# Designing a minibinder for an avidin-family protein from Legionellaceae

The target is an avidin-family protein from Legionellaceae: MTLKKYKNQRGSLLELTFLPDNKTEGYFTSAVASKECPQAIGQRHPIIGYWIGNALTFSVIYEQCGSLYSVVGNFDKMQNSIDVIGLINHQSDDIVGKDCSARFISHDTYHLCD

The starting binder has this sequence: DNGISIDAAYEIFKEVVEKIENGELKENEIQEYDYEYEGYKFKVRTSYEIDSNGKYNVYIKLIDEEGEEIYAIFTF

Here is the predicted structure of the unmutated complex.
């Protein structure tokens, strides 16, 4: 199975292959991590997701960090780049003595590499 | 992939909560300022609202020196 590789400006690597029935799979390797979970850097995590036309979604589980990274994106016409919105949430329920949820939203662009 | 930005957002959130509890911020009041965290510089925008369920939603935007944005939403 041949994987297409994409990198963002921070060096995080997304490896994708397209499957029948609107499915995709591959791997995601982060180049960055929070101070509370530095071990996430360089770990190659399997991903499973979906595609339709140029639309893409996938999720990554970081069990050791207690976090999820959820991505939606669109390929350009030549499939040389993917414009994404990512959401990170952490399993956490007590910040500043309060029952609190935190969600982090970012916009990224991944570019075909190799 | 904004680990330092996420760490900074947690610290800014703690500061915003303190200001809310001290009566120093009004609902929907926008604050914009420069912030430095561990040698990294950010432009920050914060506000909060109380939703229909009585929960506080604190909104934080950080823009790093490369122009990359992260939005954080804390609900309590």
């Amino acid at each position: 199975m041949t994987l297409k590789k994409y990198k963002n400006q921070r060096g995080s690597l997304l490896e994708l292959t397209f499957l029948p029935d609107n499915k995709t799979e591959g791997y995601f390797t982060s180049a960055v991590a929070s101070k509370e979970c530095p071990q996430a850097i360089g770990q190659r995590h399997p991903i499973i997701g979906y595609w339709i036309g140029n639309a893409l979604t996938f999720s990554v589980i970081y069990e050791q960090c207690g976090s999820l990274y959820s991505v939606v994106g669109n390929f350009d016409k030549m499939q040389n780049s993917i414009d994404v919105i990512g959401l990170i949430n952490h399993q956490s329920d007590d910040i500043v003595g309060k029952d609190c949820s935190a969600r982090f939203i970012s916009h990224d662009t991944y570019h075909l590499c190799d | 992939d904004n680990g330092i930005s996420i760490d900074a957002a947690y610290e800014i959130f703690k500061e915003v909560v303190e200001k809310i509890e001290n009566g120093e911020l009004k609902e929907n009041e926008i604050q914009e300022y420069d912030y430095e965290y561990e040698g990294y510089k950010f432009k920050v925008r914060t506000s909060y609202e109380i939703d229909s369920n009585g929960k506080y939603n604190v909104y934080i935007k950080l823009i790093d020196e490369e122009g990359e944005e992260i939005y954080a939403i804390f609900t309590f």

All structures and outcomes here are model predictions, and none has been checked by experiment.

## Variant 1

Changing the binder's Tyr71 to Arg, Thr75 to Val and Phe76 to His gives a variant far inferior by the score. The model cannot place it reliably.

In the starting design, our first incumbent, these residues lie in strand 4, which pairs with a target strand. Tyr71 and Thr75 form backbone hydrogen bonds with target Ile105 and Ser101. Thr75 also hydrogen-bonds to target Arg103, while Phe76 rests against Lys98 and Cys100. Valine lacks threonine's hydroxyl and histidine is more polar than phenylalanine, but no single change can be blamed.

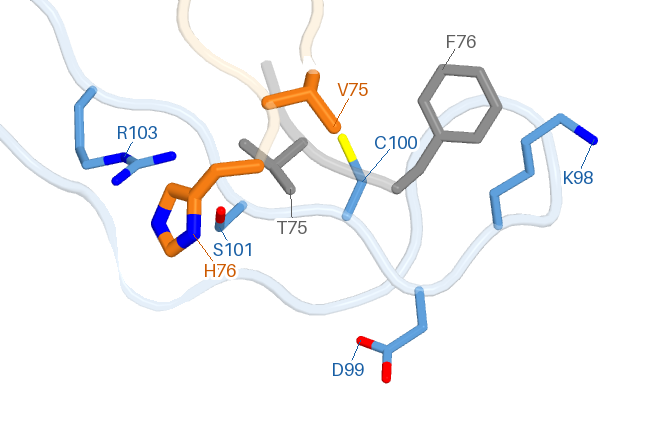
Thr75 to Val and Phe76 to His, overlaid on the earlier pose near target Lys98, Cys100, Ser101 and Arg103, with old side chains gray, new ones orange and target residues blue. These views use one predicted model apiece and draw its polar contacts as dashes; the text counts only contacts that most of the models share.

## Variant 2

Binder Glu68 to Asp leaves the score essentially level, and the incumbent stays. In strand 4, the glutamate hydrogen-bonds to target Gln9 and sits near the like-charged Asp108. The shorter aspartate forms a salt bridge with target Arg10 instead, apparently an even trade.

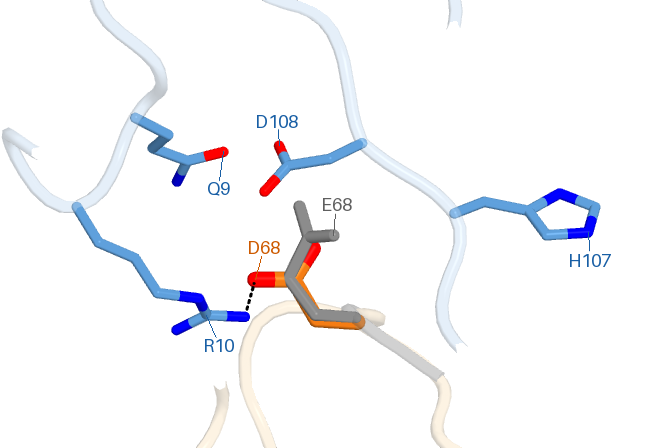
Glu68 to Asp, with target Gln9, Arg10, His107 and Asp108.

## Variant 3

For Ile6 to Leu, in the binder's helix 1, the predicted effect is negative, so isoleucine stays. It lies against target Phe104, whereas the differently branched leucine meets Ala33 here. Binder Ile70 also loses Phe104, although Ala9 gains it. The fit around that ring may be less snug.

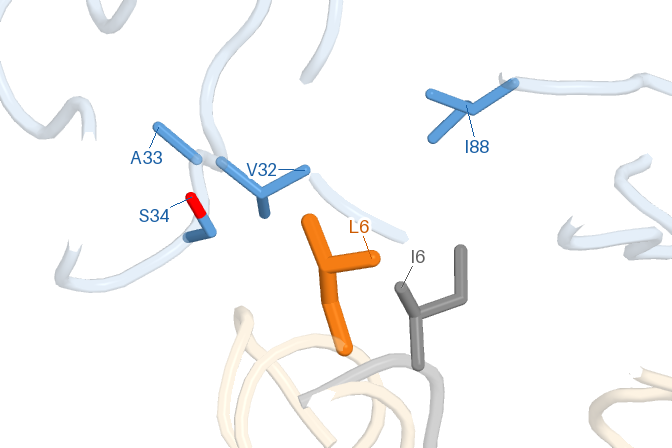
Ile6 to Leu, with the old binder overlaid on the new pose beside target Val32, Ala33, Ser34 and Ile88.

## Variant 4

Together, binder Asp1 to Glu, Asp7 to Asn and Glu68 to Lys have a strongly negative predicted effect and are dropped. No dependable pose emerges.

In the incumbent, Asp1 contacts target Arg10 and Val32 and hydrogen-bonds to Ser30. Asp7, in helix 1, sits against target Ser34 and Lys35 and hydrogen-bonds to the latter's backbone. Removing a negative charge beside Lys35 and adding a positive one near Arg10 could both hurt, though neither is tested alone.

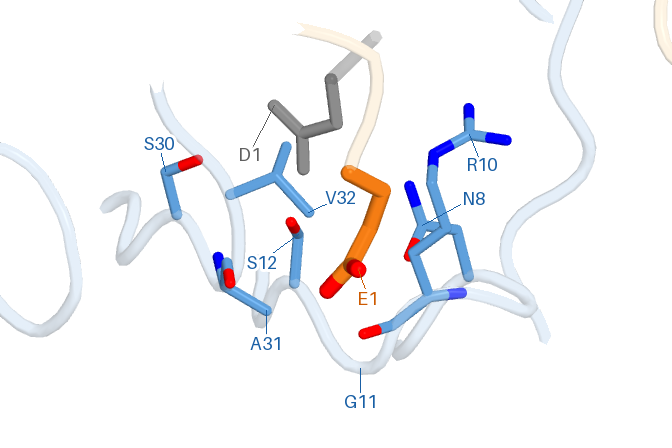
Asp1 to Glu, overlaid on the earlier pose near target Arg10, Ser30 and Val32.

## Variant 5

Binder Ile6 to Leu, Val17 to Tyr and Ile73 to Phe score about the same as the incumbent and are not adopted.

This time Leu6 reaches target Ile88 and Phe104, so its placement seems to depend on context. Tyr17 keeps valine's contact with target Val96 and adds Lys98. Phe73 retains the backbone bond to target Arg103 and lays its ring against Arg103 and Ile105, while binder Ile70 again loses Phe104. The larger side chains may offset a cost from leucine, but the extra contacts bring no net gain.

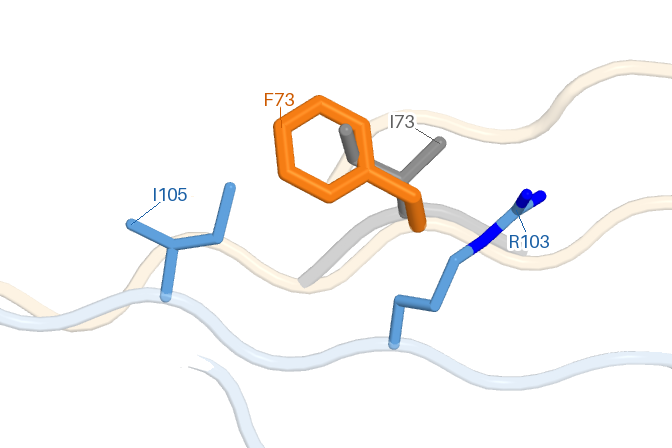
Ile73 to Phe, with target Arg103 and Ile105.

## Variant 6

With binder Ala72 to Glu alone, the variant is far inferior by the score and is discarded. The model finds no convincing placement for it. Alanine's methyl group sits against target Phe104, between two binder residues that pair with the target's backbone. A longer, charged side chain probably cannot fit this hydrophobic spot.

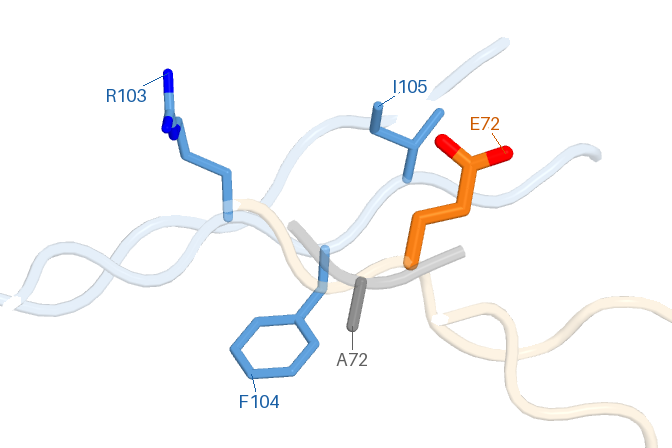
Ala72 to Glu, overlaid on the earlier pose beside target Arg103, Phe104 and Ile105.

## Variant 7

The predicted effect of binder Phe76 to Leu is strongly negative, and the incumbent stands. The terminal phenylalanine lies against target Lys98 and Cys100, but leucine only grazes those two and Val96. Binder Lys14 also loses target Val96. Hydrophobicity alone seems insufficient here, and the broad, flat ring probably matters.

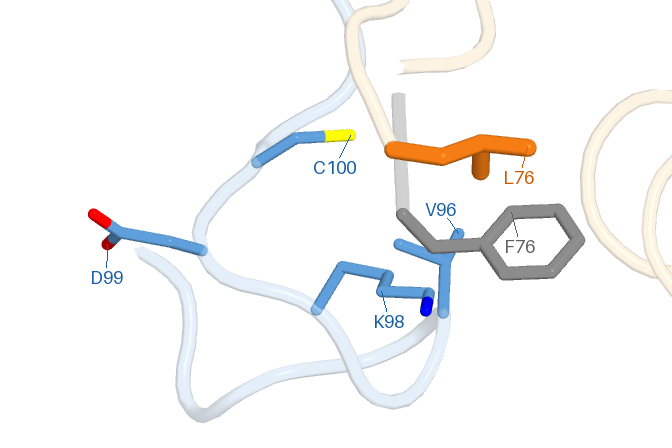
Phe76 to Leu, with target Val96, Lys98, Asp99 and Cys100.

## Variant 8

Binder Phe13 to Leu, Tyr71 to Leu and Ala72 to Tyr make a variant that is far inferior by the score, so none is kept. Its pose is too uncertain to interpret.

In the incumbent, Phe13 reaches from helix 1 to target Ile95, Val96 and Cys100, a patch leucine might cover less well. Tyrosine at 72 could crowd target Phe104, consistent with variant 6, but the contributions cannot be separated.

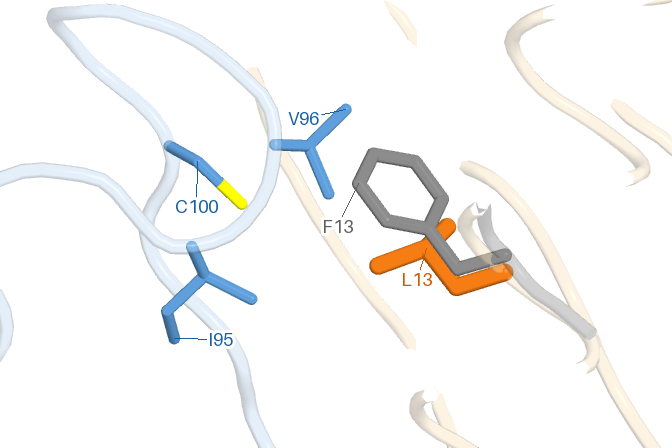
Phe13 to Leu, with target Ile95, Val96 and Cys100.

## Variant 9

Binder Glu21 to Asp, in helix 1, is superior by the score and becomes the incumbent. Glutamate forms a salt bridge with target Lys98, while the shorter aspartate keeps the charge but only brushes that lysine in this model. The contacts do not explain the gain.

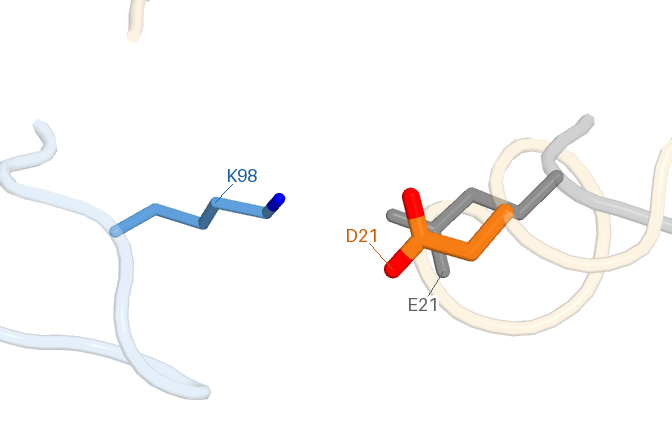
Glu21 to Asp, with target Lys98.

## Variant 10

For binder Asn2 to Leu, Ala9 to Ser and Glu69 to Thr, the predicted effect is positive. All three join Asp21 in the new incumbent.

Asn2, at the start of helix 1, hardly reaches the target, whereas leucine settles against target Arg10 and Val32. Position 9 stays in marginal contact with target Phe104, as does position 69 with Ile105 and Ser106. Elsewhere, binder Ile6 gains target Ser34, Phe74 gains Ile95, and Ile70 loses Phe104. Leucine's added nonpolar contact is a plausible contributor, but it is not isolated.

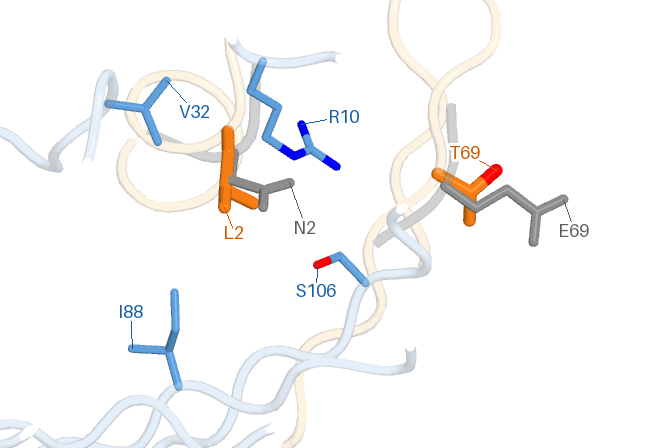
Asn2 to Leu and Glu69 to Thr, with target Arg10, Val32, Ile88 and Ser106.

## Variant 11

Changing binder Thr69 to Asp is inferior by the score, so threonine stays. Both only skim the target, threonine at Ile105 and Ser106, aspartate at Ser106 and His107.

The incumbent's salt bridge from Glu68 to target Arg10 disappears, as do the contacts of Ile6 with target Ser34 and Lys14 with target Ile95. Binder Phe13, Ile73 and Phe74 gain contacts. Threonine generally suits a strand better than aspartate does, so the cost may be indirect.

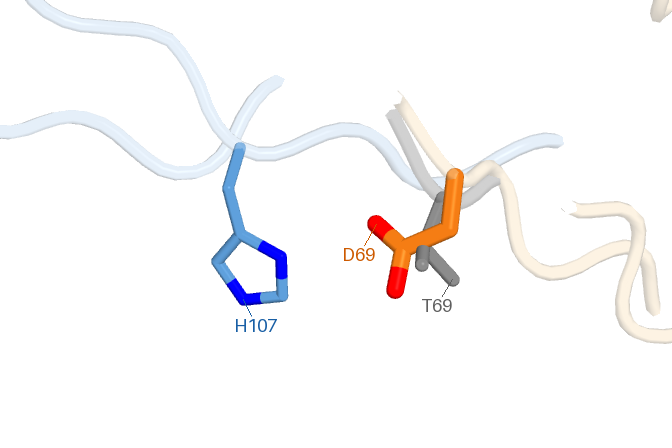
Thr69 to Asp, with target His107.

## Variant 12

Binder Phe76 to Met has a strongly negative predicted effect and is not carried forward. Methionine keeps target Cys100 but gives up Lys98. Binder Leu2, Ile6 and Lys14 also lose target Val32, Ser34 and Ile95, respectively. As with leucine, a nonaromatic side chain seems unable to anchor this end of the strand.

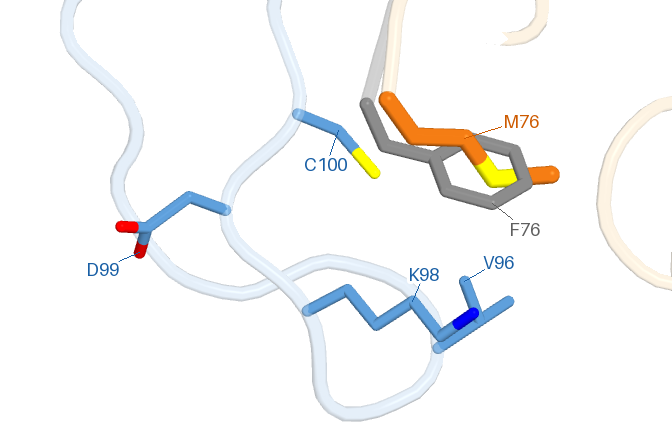
Phe76 to Met, with target Val96, Lys98, Asp99 and Cys100.

## Variant 13

Combining binder Glu38 to His, Glu68 to Met and Tyr71 to Arg is far inferior by the score, and the incumbent remains.

Two salt bridges vanish: the loop residue Glu38 with target Lys35, and Glu68 with target Arg10. His38 finds no consistent partner, Met68 makes only glancing contacts, and Arg71 keeps the backbone bond to target Ile105. Binder Ser9 and Ile70 gain target Phe104, while Leu2 loses Val32 and Ile6 loses Ser34. The lost charge pairing is a likely cause, though Arg71 may contribute.

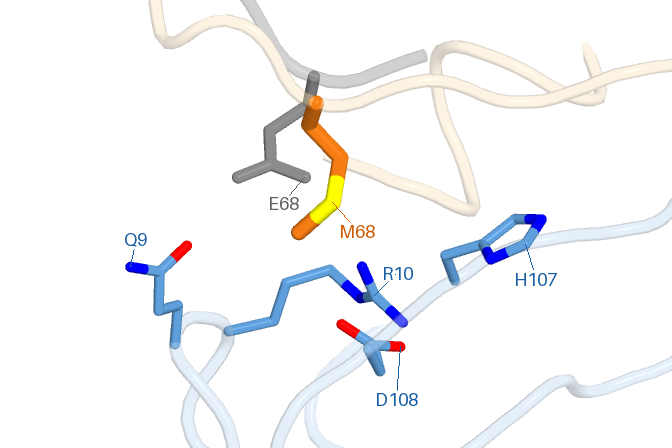
Glu68 to Met, with target Gln9, Arg10, His107 and Asp108.

## Variant 14

The predicted effect is strongly negative for binder Ile6 to Gly, Asp7 to Thr and Ala72 to Thr, and all are dropped. The model settles on no trustworthy pose.

Glycine removes the side chain that meets target Ser34 and Phe104, and it tends to loosen helices. Thr7 lacks the charge beside target Lys35, and Thr72 adds a polar branch against Phe104. Any of these could be responsible.

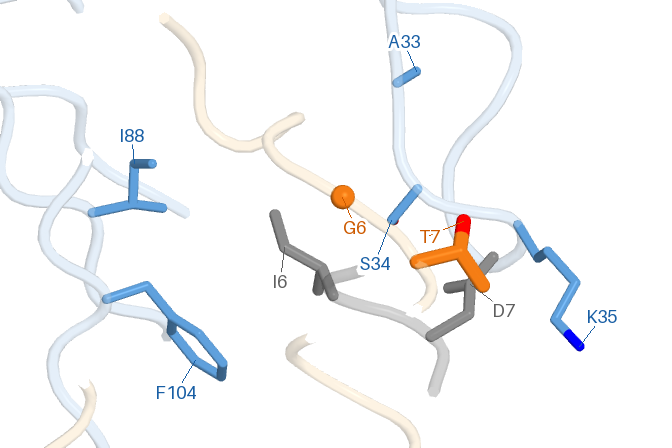
Ile6 to Gly and Asp7 to Thr, with target Ser34, Lys35, Ile88 and Phe104.

## Variant 15

Binder Asp7 to Glu is inferior by the score, so aspartate stays. Glutamate keeps the contact and backbone hydrogen bond with target Lys35, but leaves Ser34 and approaches the negatively charged Glu36. Binder Ile6 also loses Ser34, and Glu68 loses its bridge to target Arg10. The extra methylene may carry the charge into a repulsive spot.

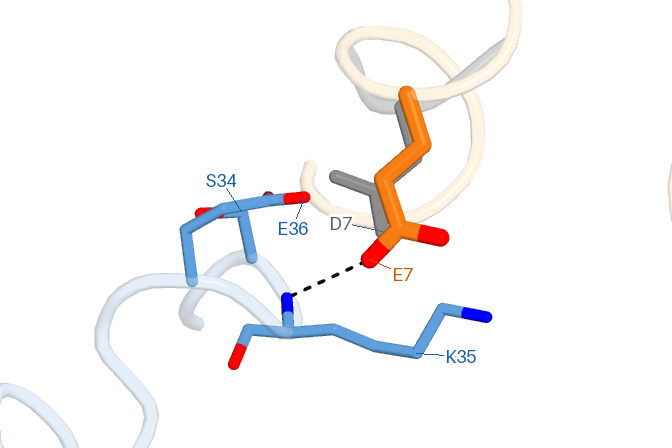
Asp7 to Glu, with target Ser34, Lys35 and Glu36.

## Variant 16

For binder Tyr71 to His, the predicted effect is roughly neutral, and tyrosine is retained. Both make the same backbone hydrogen bond with target Ile105, which may explain the tolerance. Arginine and leucine appear here only alongside other changes, so their own effects remain unknown.

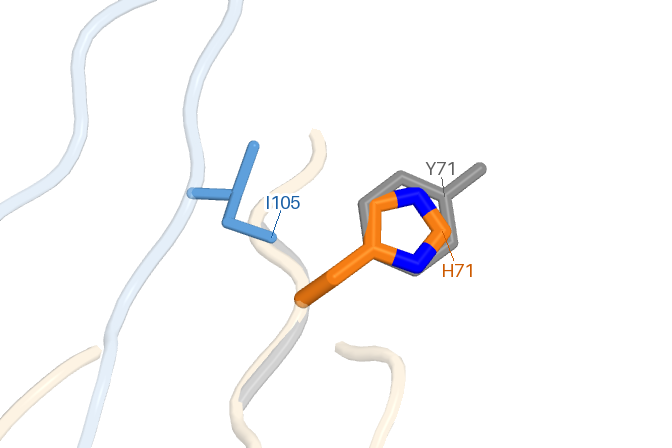
Tyr71 to His, with target Ile105.

## The final design and what the target wants

The best design overall is variant 10, which carries Asn2 to Leu, Ala9 to Ser, Glu21 to Asp and Glu69 to Thr. It is far superior to the start by the score, and its interface is confidently predicted.

Its sequence is: DLGISIDASYEIFKEVVEKIDNGELKENEIQEYDYEYEGYKFKVRTSYEIDSNGKYNVYIKLIDEEGETIYAIFTF

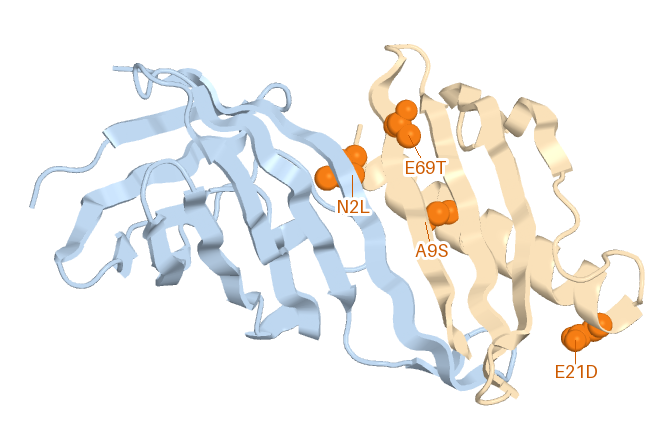
The final complex, with the target pale blue, the binder pale orange and side chains that differ from the start as orange spheres.

The predictions favor a binder strand whose residues 71, 73 and 75 pair with the backbone of target Ile105, Arg103 and Ser101. Between them, small Ala72 and aromatic Phe74 face target Phe104. Phenylalanine is clearly preferred at 76, against target Lys98 and Cys100.

The binder's helix supplies largely hydrophobic cover: Ile6 and Tyr10 at target Phe104, Tyr10, Phe13, Lys14 and Val17 across the Ile95 and Val96 patch, and Leu2 at Arg10 and Val32. Several of these positions are never varied alone.

Around that core, the models favor acidic binder residues facing basic target residues: Asp7 and Glu38 at Lys35, Glu68 at Arg10, and Asp21 at Lys98, a salt bridge in the final model despite its faint contact in variant 9.

The predictions argue against charge and probably bulk at binder position 72, leucine or methionine at 76, glutamate at 7, aspartate at 69, and leucine on its own at 6. Stripping the acidic residues that face target Lys35 and Arg10 also looks costly, though that evidence comes only from combined changes.